The target is a DUF7344 domain-containing protein from Halomicroarcula.

Target sequence: MSNTTTVRSDGWGELAHLSANERYRLLASDRRRVLLDALKETTVPTALASLATEVAAREEGVDAGDDEAVERVAVTLHHNHLPRMEDADLLRYDATTNCVVAESVSME

Starting nanobody, numbered sequentially: QVQLQESGGGLVAAGGSLRLSCAASGNTANIIDRGWYRQAPGKERELVASISSGGSTDYADSVKGRFTISRDNAKNTVYLAMASLKPEDTAVYYCAAVERITPSPSISDLQLKSYWGQGTQVTVSS

This is the structural model for those sequences.
Amino acid sequence: MSNTTTVRSDGWGELAHLSANERYRLLASDRRRVLLDALKETTVPTALASLATEVAAREEGVDAGDDEAVERVAVTLHHNHLPRMEDADLLRYDATTNCVVAESVSME
Amino acid sequence: QVQLQESGGGLVAAGGSLRLSCAASGNTANIIDRGWYRQAPGKERELVASISSGGSTDYADSVKGRFTISRDNAKNTVYLAMASLKPEDTAVYYCAAVERITPSPSISDLQLKSYWGQGTQVTVSS
């Protein structure tokens, strides 16, 4: 963990192991920013469905009471965002069980 | 069990058009999303376009207005019409399908399984 982030207001100190460019690319997606915030408030293991519901509830323009909208969020987490975050060593996602089973961001 | 087969890739000049096809076979009854992803050399795979079983579409910002996803349910085939192609569109394009494998319609029980095609190369020359 880079400790320089403890005095900043950005709230993403869990990304300190990444270069500035890697961090920028990861944060370029609005949904990934929301997902990162949601993960700060969860404990592992956590199910894809729970994360999708939480992300939908936090996103502007998404009706979290619309099951089809939540399902669409879940598809993007499953296929895109969780694998990308796993590649960046932020978490481990078990695609077979649809669970985030470890969060490297909480171990800095 | 679902198998996906892409076709339609190739070399095209900038400004040109291509149409990708993705035929699905096997048991597609529980497929809730079909889509196209792409991966350029040295880059991560990214969403290009998707279409839900209900007909809702989603597009990457970089392709809006130029690409159109569509489907033909009778043929179990999804298409990506690509127009006004640019060199930065050069990538391997993968079709994908997402199956909902839970028997319950409850969102809290949602479990997904992914299927991927082998990929088709699209190269846009300047």

All structures and binding outcomes here are computed by a model, and none is measured.

What happens with V98->I/L112->W in the binder's CDR3? V98 rests against target V75 and H79, while L112 contacts target L48, A74, V75 and H78 and makes a backbone hydrogen bond to N98. Predicted affinity falls sharply, and the starting design remains the parent sequence. No reliable pose emerges, perhaps because tryptophan crowds the leucine's site.

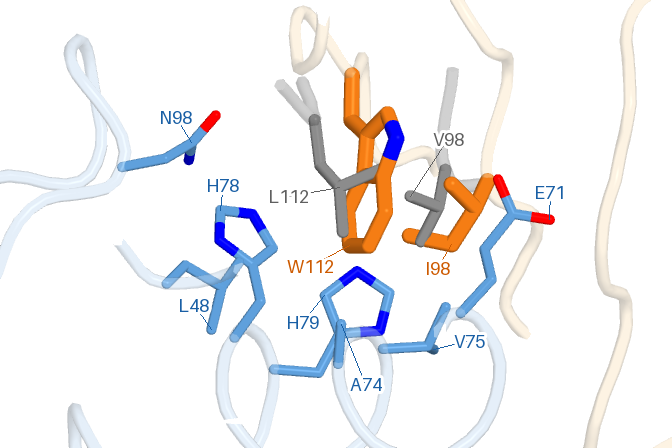
Binder L112->W/V98->I near target L48, A74, V75, H78 and H79, with old side chains gray, new ones orange and target residues blue. Throughout, dashed lines are the polar contacts of just the one model drawn; the description keeps to bonds found in a majority of the models.

How do the same two positions respond to V98->Y/L112->I? Predicted binding is reduced. Y98 keeps the valine's partners, but I112 misses target H78, and binder S114 loses its hold on H79. Weaker engagement of these histidines may be the cost.

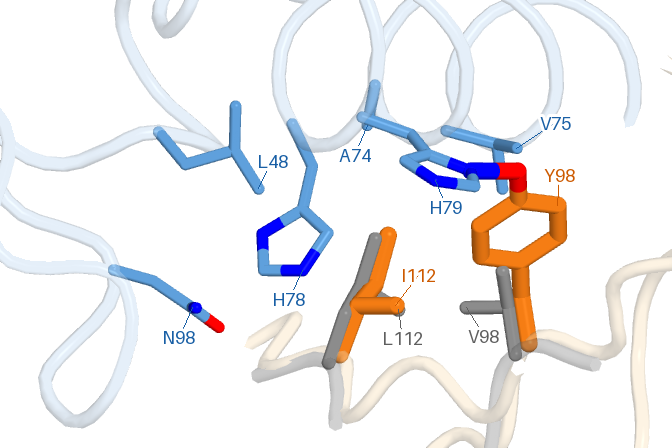
Binder L112->I/V98->Y near target V75, H78 and H79.

What about S56->H/S114->D? Binder S56, in CDR2, grazes target R72, and S114, in CDR3, hydrogen-bonds to H78 and H79. Predicted affinity decreases steeply. H56 settles against R72, but D114 touches the histidines without bonding to either, which suggests that a carboxylate is a poor substitute for the hydroxyl.

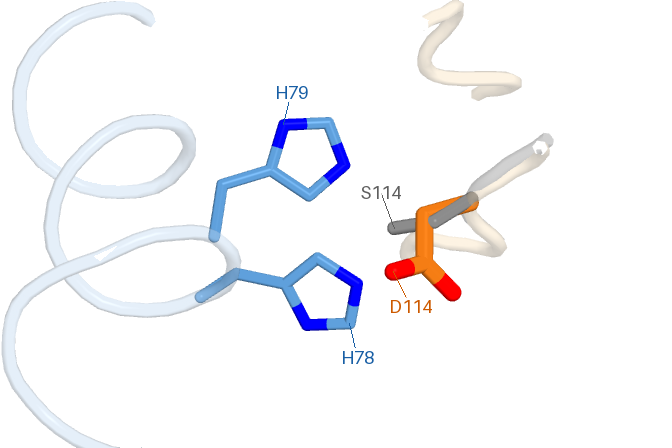
Binder S114->D beside target H78 and H79.

Suppose those serines change through S56->Y/S114->T instead? Predicted binding is improved, and this variant becomes the parent sequence. Y56 lies against target R72, while T114 keeps the hydrogen bond to H79, though not to H78. An aromatic ring suits arginine's flat end and threonine preserves a hydroxyl, so either could contribute.

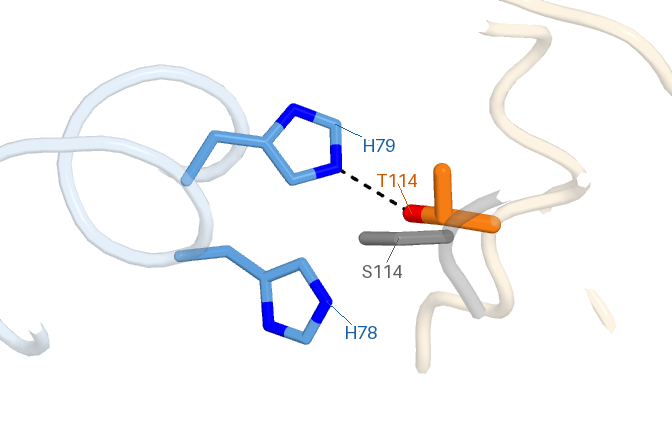
Binder S114->T beside target H78 and H79.

How does S52->E/L112->W fare? Binder S52, in CDR2, touches target R72, and L112 occupies its site between L48 and H78. The variant is inferior by the score. E52 forms no salt bridge, and W112 keeps the leucine's nonpolar contacts but loses the backbone bond to target N98. The binder shifts, possibly to accommodate the larger ring, separating Y56 from R72 and breaking T114's bond to H79.

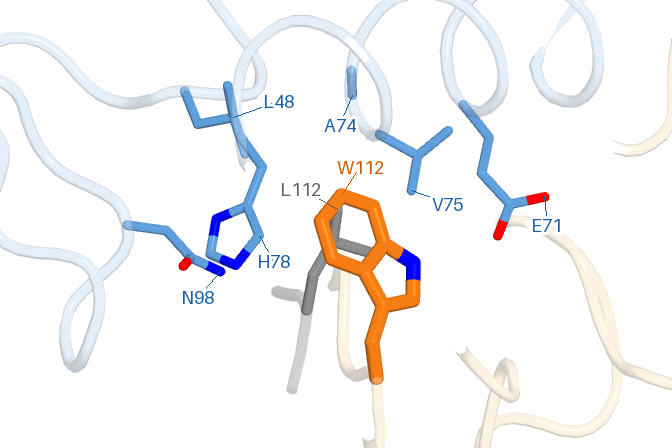
Binder L112->W among target L48, A74, V75, H78 and N98.

What follows from S52->D/L110->V, where binder S52 meets target R72 and L110, in CDR3, leans on E71? Predicted affinity drops a long way. D52 gains a salt bridge to R72, but the shorter V110 only brushes A49 and E71, and binder T114 loses H79. The charge pair apparently cannot offset the lost packing.

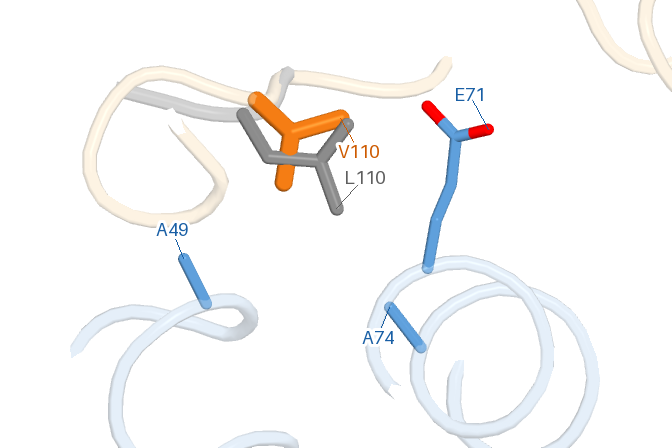
Binder L110->V near target A49, E71 and A74.

Where does I107->F/T114->S lead? Binder I107, in CDR3, contacts target D67 and V70, and T114 bonds to H79. Predicted binding is reduced. F107 trades D67 for E71, and S114 bonds to both histidines. Despite gains elsewhere, binder L110 loses E71 and framework Y37 loses its hydrogen bond to H79, which may explain the decline.

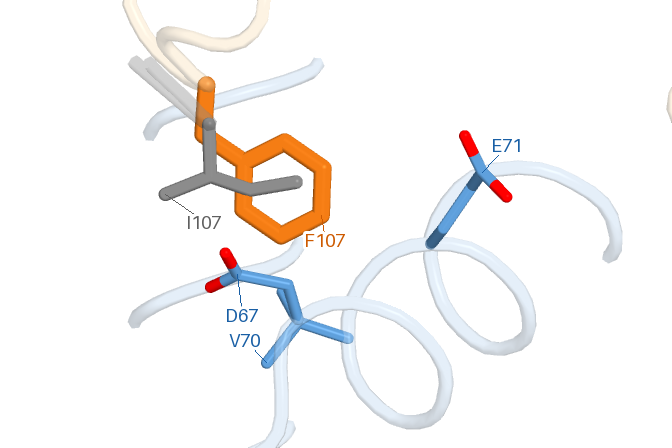
Binder I107->F near target D67, V70 and E71.

What if L112->W/T114->N replaces both the binder leucine beside target H78 and the threonine bonded to H79? Predicted affinity falls heavily, and the model finds no dependable arrangement. Every variant with W112 has now fared badly, consistent with limited room there, although each carries a second change.

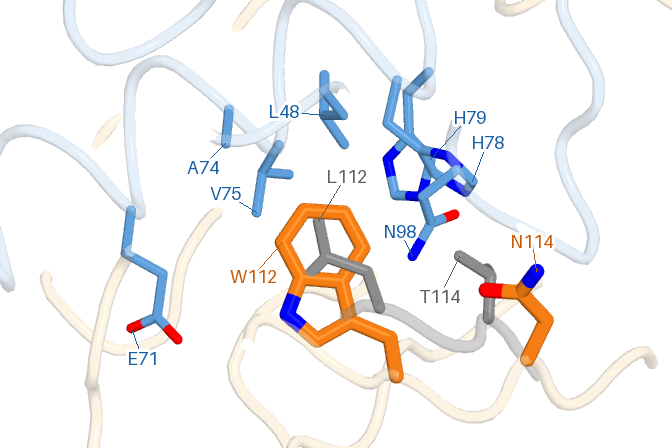
Binder L112->W/T114->N near target L48, V75, H78 and H79.

How about D33->N/L112->R? Binder D33, in CDR1, touches target V75, as does L112. The variant is far inferior by the score, with no trustworthy pose. Arginine would bring a charge into the leucine's largely nonpolar site, a likelier problem than the modest swap at position 33.

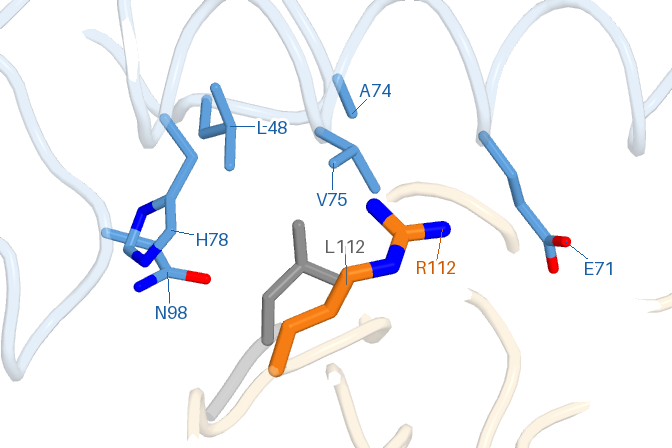
Binder L112->R, overlaid on the parent pose, near target L48, A74, V75 and H78.

What comes of I32->K/L112->K, given that binder I32, in CDR1, lies against target E71 and L112 against L48, A74, V75 and H78? Predicted binding is greatly reduced, and the pose is uncertain. K32 could in principle pair with E71, but K112 probably faces the same difficulty as arginine, a charge among nonpolar neighbors.

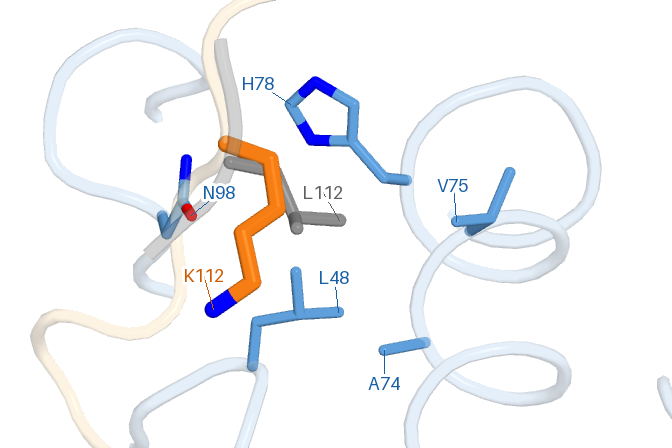
Binder L112->K, overlaid on the parent pose, near target L48, A74, V75 and H78.

What does Y56->I/T114->Y do to the binder's contacts with target R72 and H79, respectively? Predicted affinity decreases markedly. I56 still meets R72, and Y114 touches both histidines, but H79 loses its hydrogen bonds from binder positions 114 and 37. Tyrosine probably holds its hydroxyl too far out to stand in for threonine.

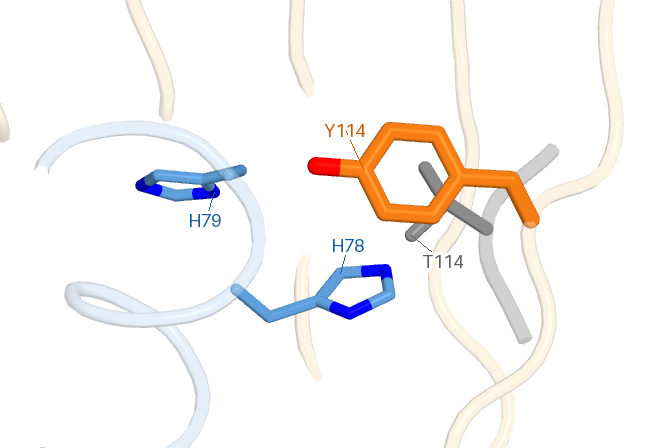
Binder T114->Y beside target H78 and H79.

And R100->K/L110->F? Both CDR3 residues meet target E71, R100 through a salt bridge and L110 through packing. Predicted affinity rises, making this the new parent sequence. K100 keeps the salt bridge and also lies against E71, while F110 spreads across A49, V70, E71 and A74. Binder Q111 gains contact with target N98, although I107 leaves V70. The ring's wider coverage is a plausible cause, but the lysine may share the credit.

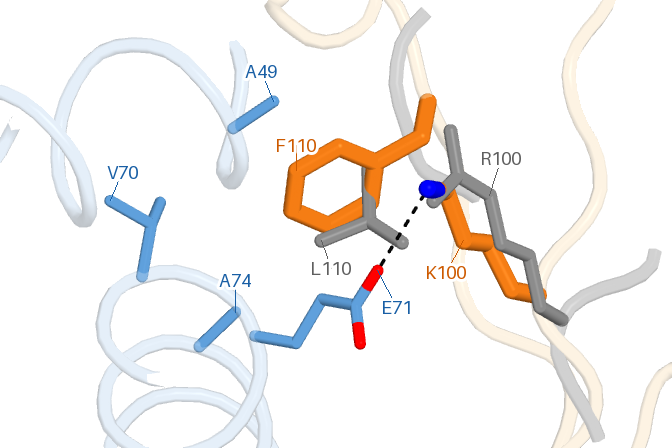
Binder L110->F/R100->K near target A49, V70, E71 and A74.

What happens if Y56->S/T114->S restores the original serines, replacing the binder tyrosine on target R72 and the threonine bonded to H79? Predicted binding is essentially unchanged, and the parent sequence stays. S56 hardly reaches R72, while S114 bonds to both H78 and H79. These effects may cancel, or the earlier pair may matter less alongside K100 and F110.

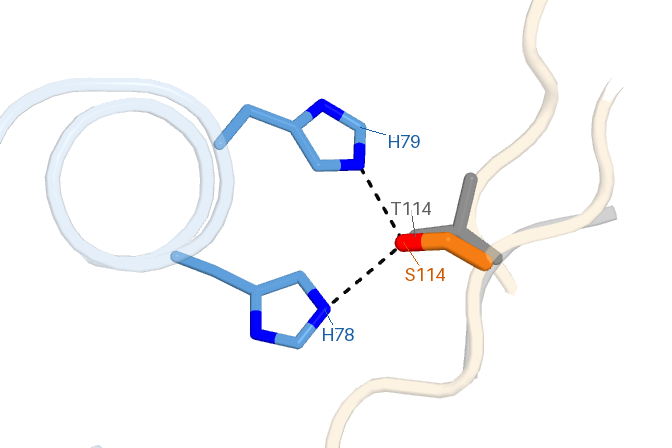
Binder T114->S beside target H78 and H79.

How does the binder take Y56->D/L112->P, which alters its contact with target R72 and the leucine whose backbone bonds to N98? Predicted affinity falls steeply, with no credible pose. Proline lacks a backbone NH and restricts the loop, so it could disturb both that bond and the packing. Losing the tyrosine may add to the damage.

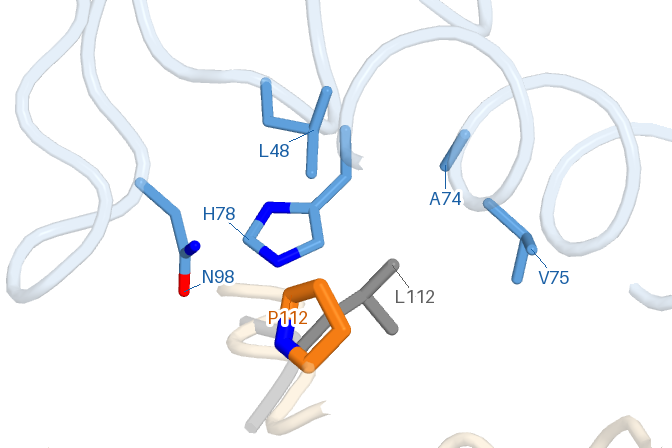
Binder L112->P near target L48, A74, V75, H78 and N98.

What is the effect of D33->E/S108->D? Binder D33 touches target V75, while S108, in CDR3, has no lasting partner. Predicted affinity holds about level, and neither change is kept. E33 still touches V75 and D108 stays free, so the interface seems to gain nothing new.

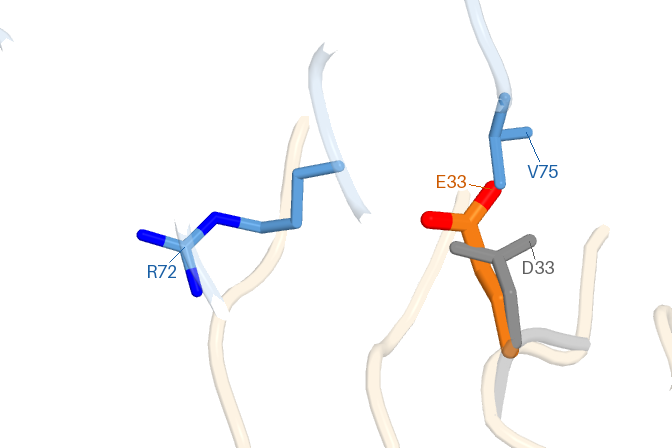
Binder D33->E near target R72 and V75.

What about I32->R/Y56->E, where binder I32 rests on target E71 and Y56 on R72? The variant is much inferior by the score. E56 forms a salt bridge with R72, but the new arginine scarcely reaches E71. Lost packing may outweigh the charge pairing, though the contacts do not fully explain so large a drop.

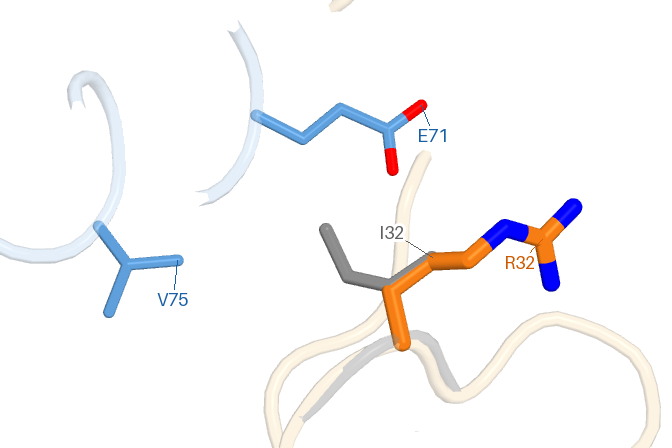
Binder I32->R near target E71 and V75.

The best design carries S56->Y/R100->K/L110->F/S114->T. Its predicted binding is greatly improved over the start, and its interface is modelled with confidence.

Final sequence: QVQLQESGGGLVAAGGSLRLSCAASGNTANIIDRGWYRQAPGKERELVASISSGGYTDYADSVKGRFTISRDNAKNTVYLAMASLKPEDTAVYYCAAVEKITPSPSISDFQLKTYWGQGTQVTVSS

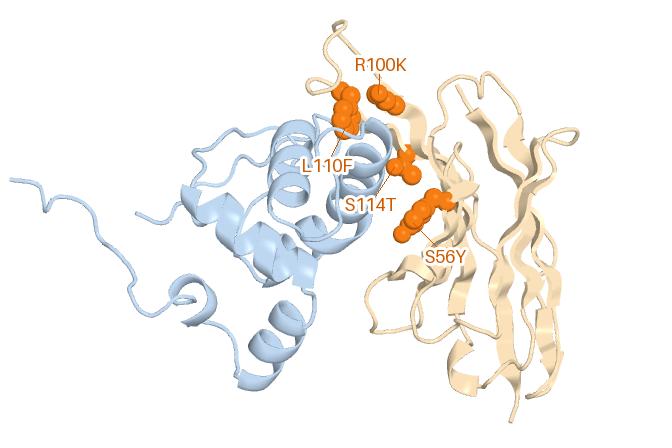
The final complex, with the target pale blue, the binder pale orange and the changed side chains as orange spheres.

The predictions favor a binder that covers the target's helical surface around V70 to H79, mainly with CDR3. Keep leucine at binder position 112, against target L48, A74, V75 and H78, with its backbone bonded to N98. Favor phenylalanine at 110 over A49, V70, E71 and A74, together with a positive residue at 100 to pair with E71. Target H79 is best served by a small hydroxyl side chain at 114, serine or threonine, supported by framework Y37 and W116. Binder I32, D33 and V98 add packing on E71 and V75, and tyrosine at 56 fits R72 but appears dispensable.

Since changes came in pairs, blame on any one is inferred. Still, the predictions argue against bulky, charged, beta-branched or proline replacements at 112, a smaller side chain at 110, and losing the small hydroxyl at 114. They also discourage giving up packing for charge pairs, as both variants that gain a salt bridge to target R72 have much lower predicted affinity.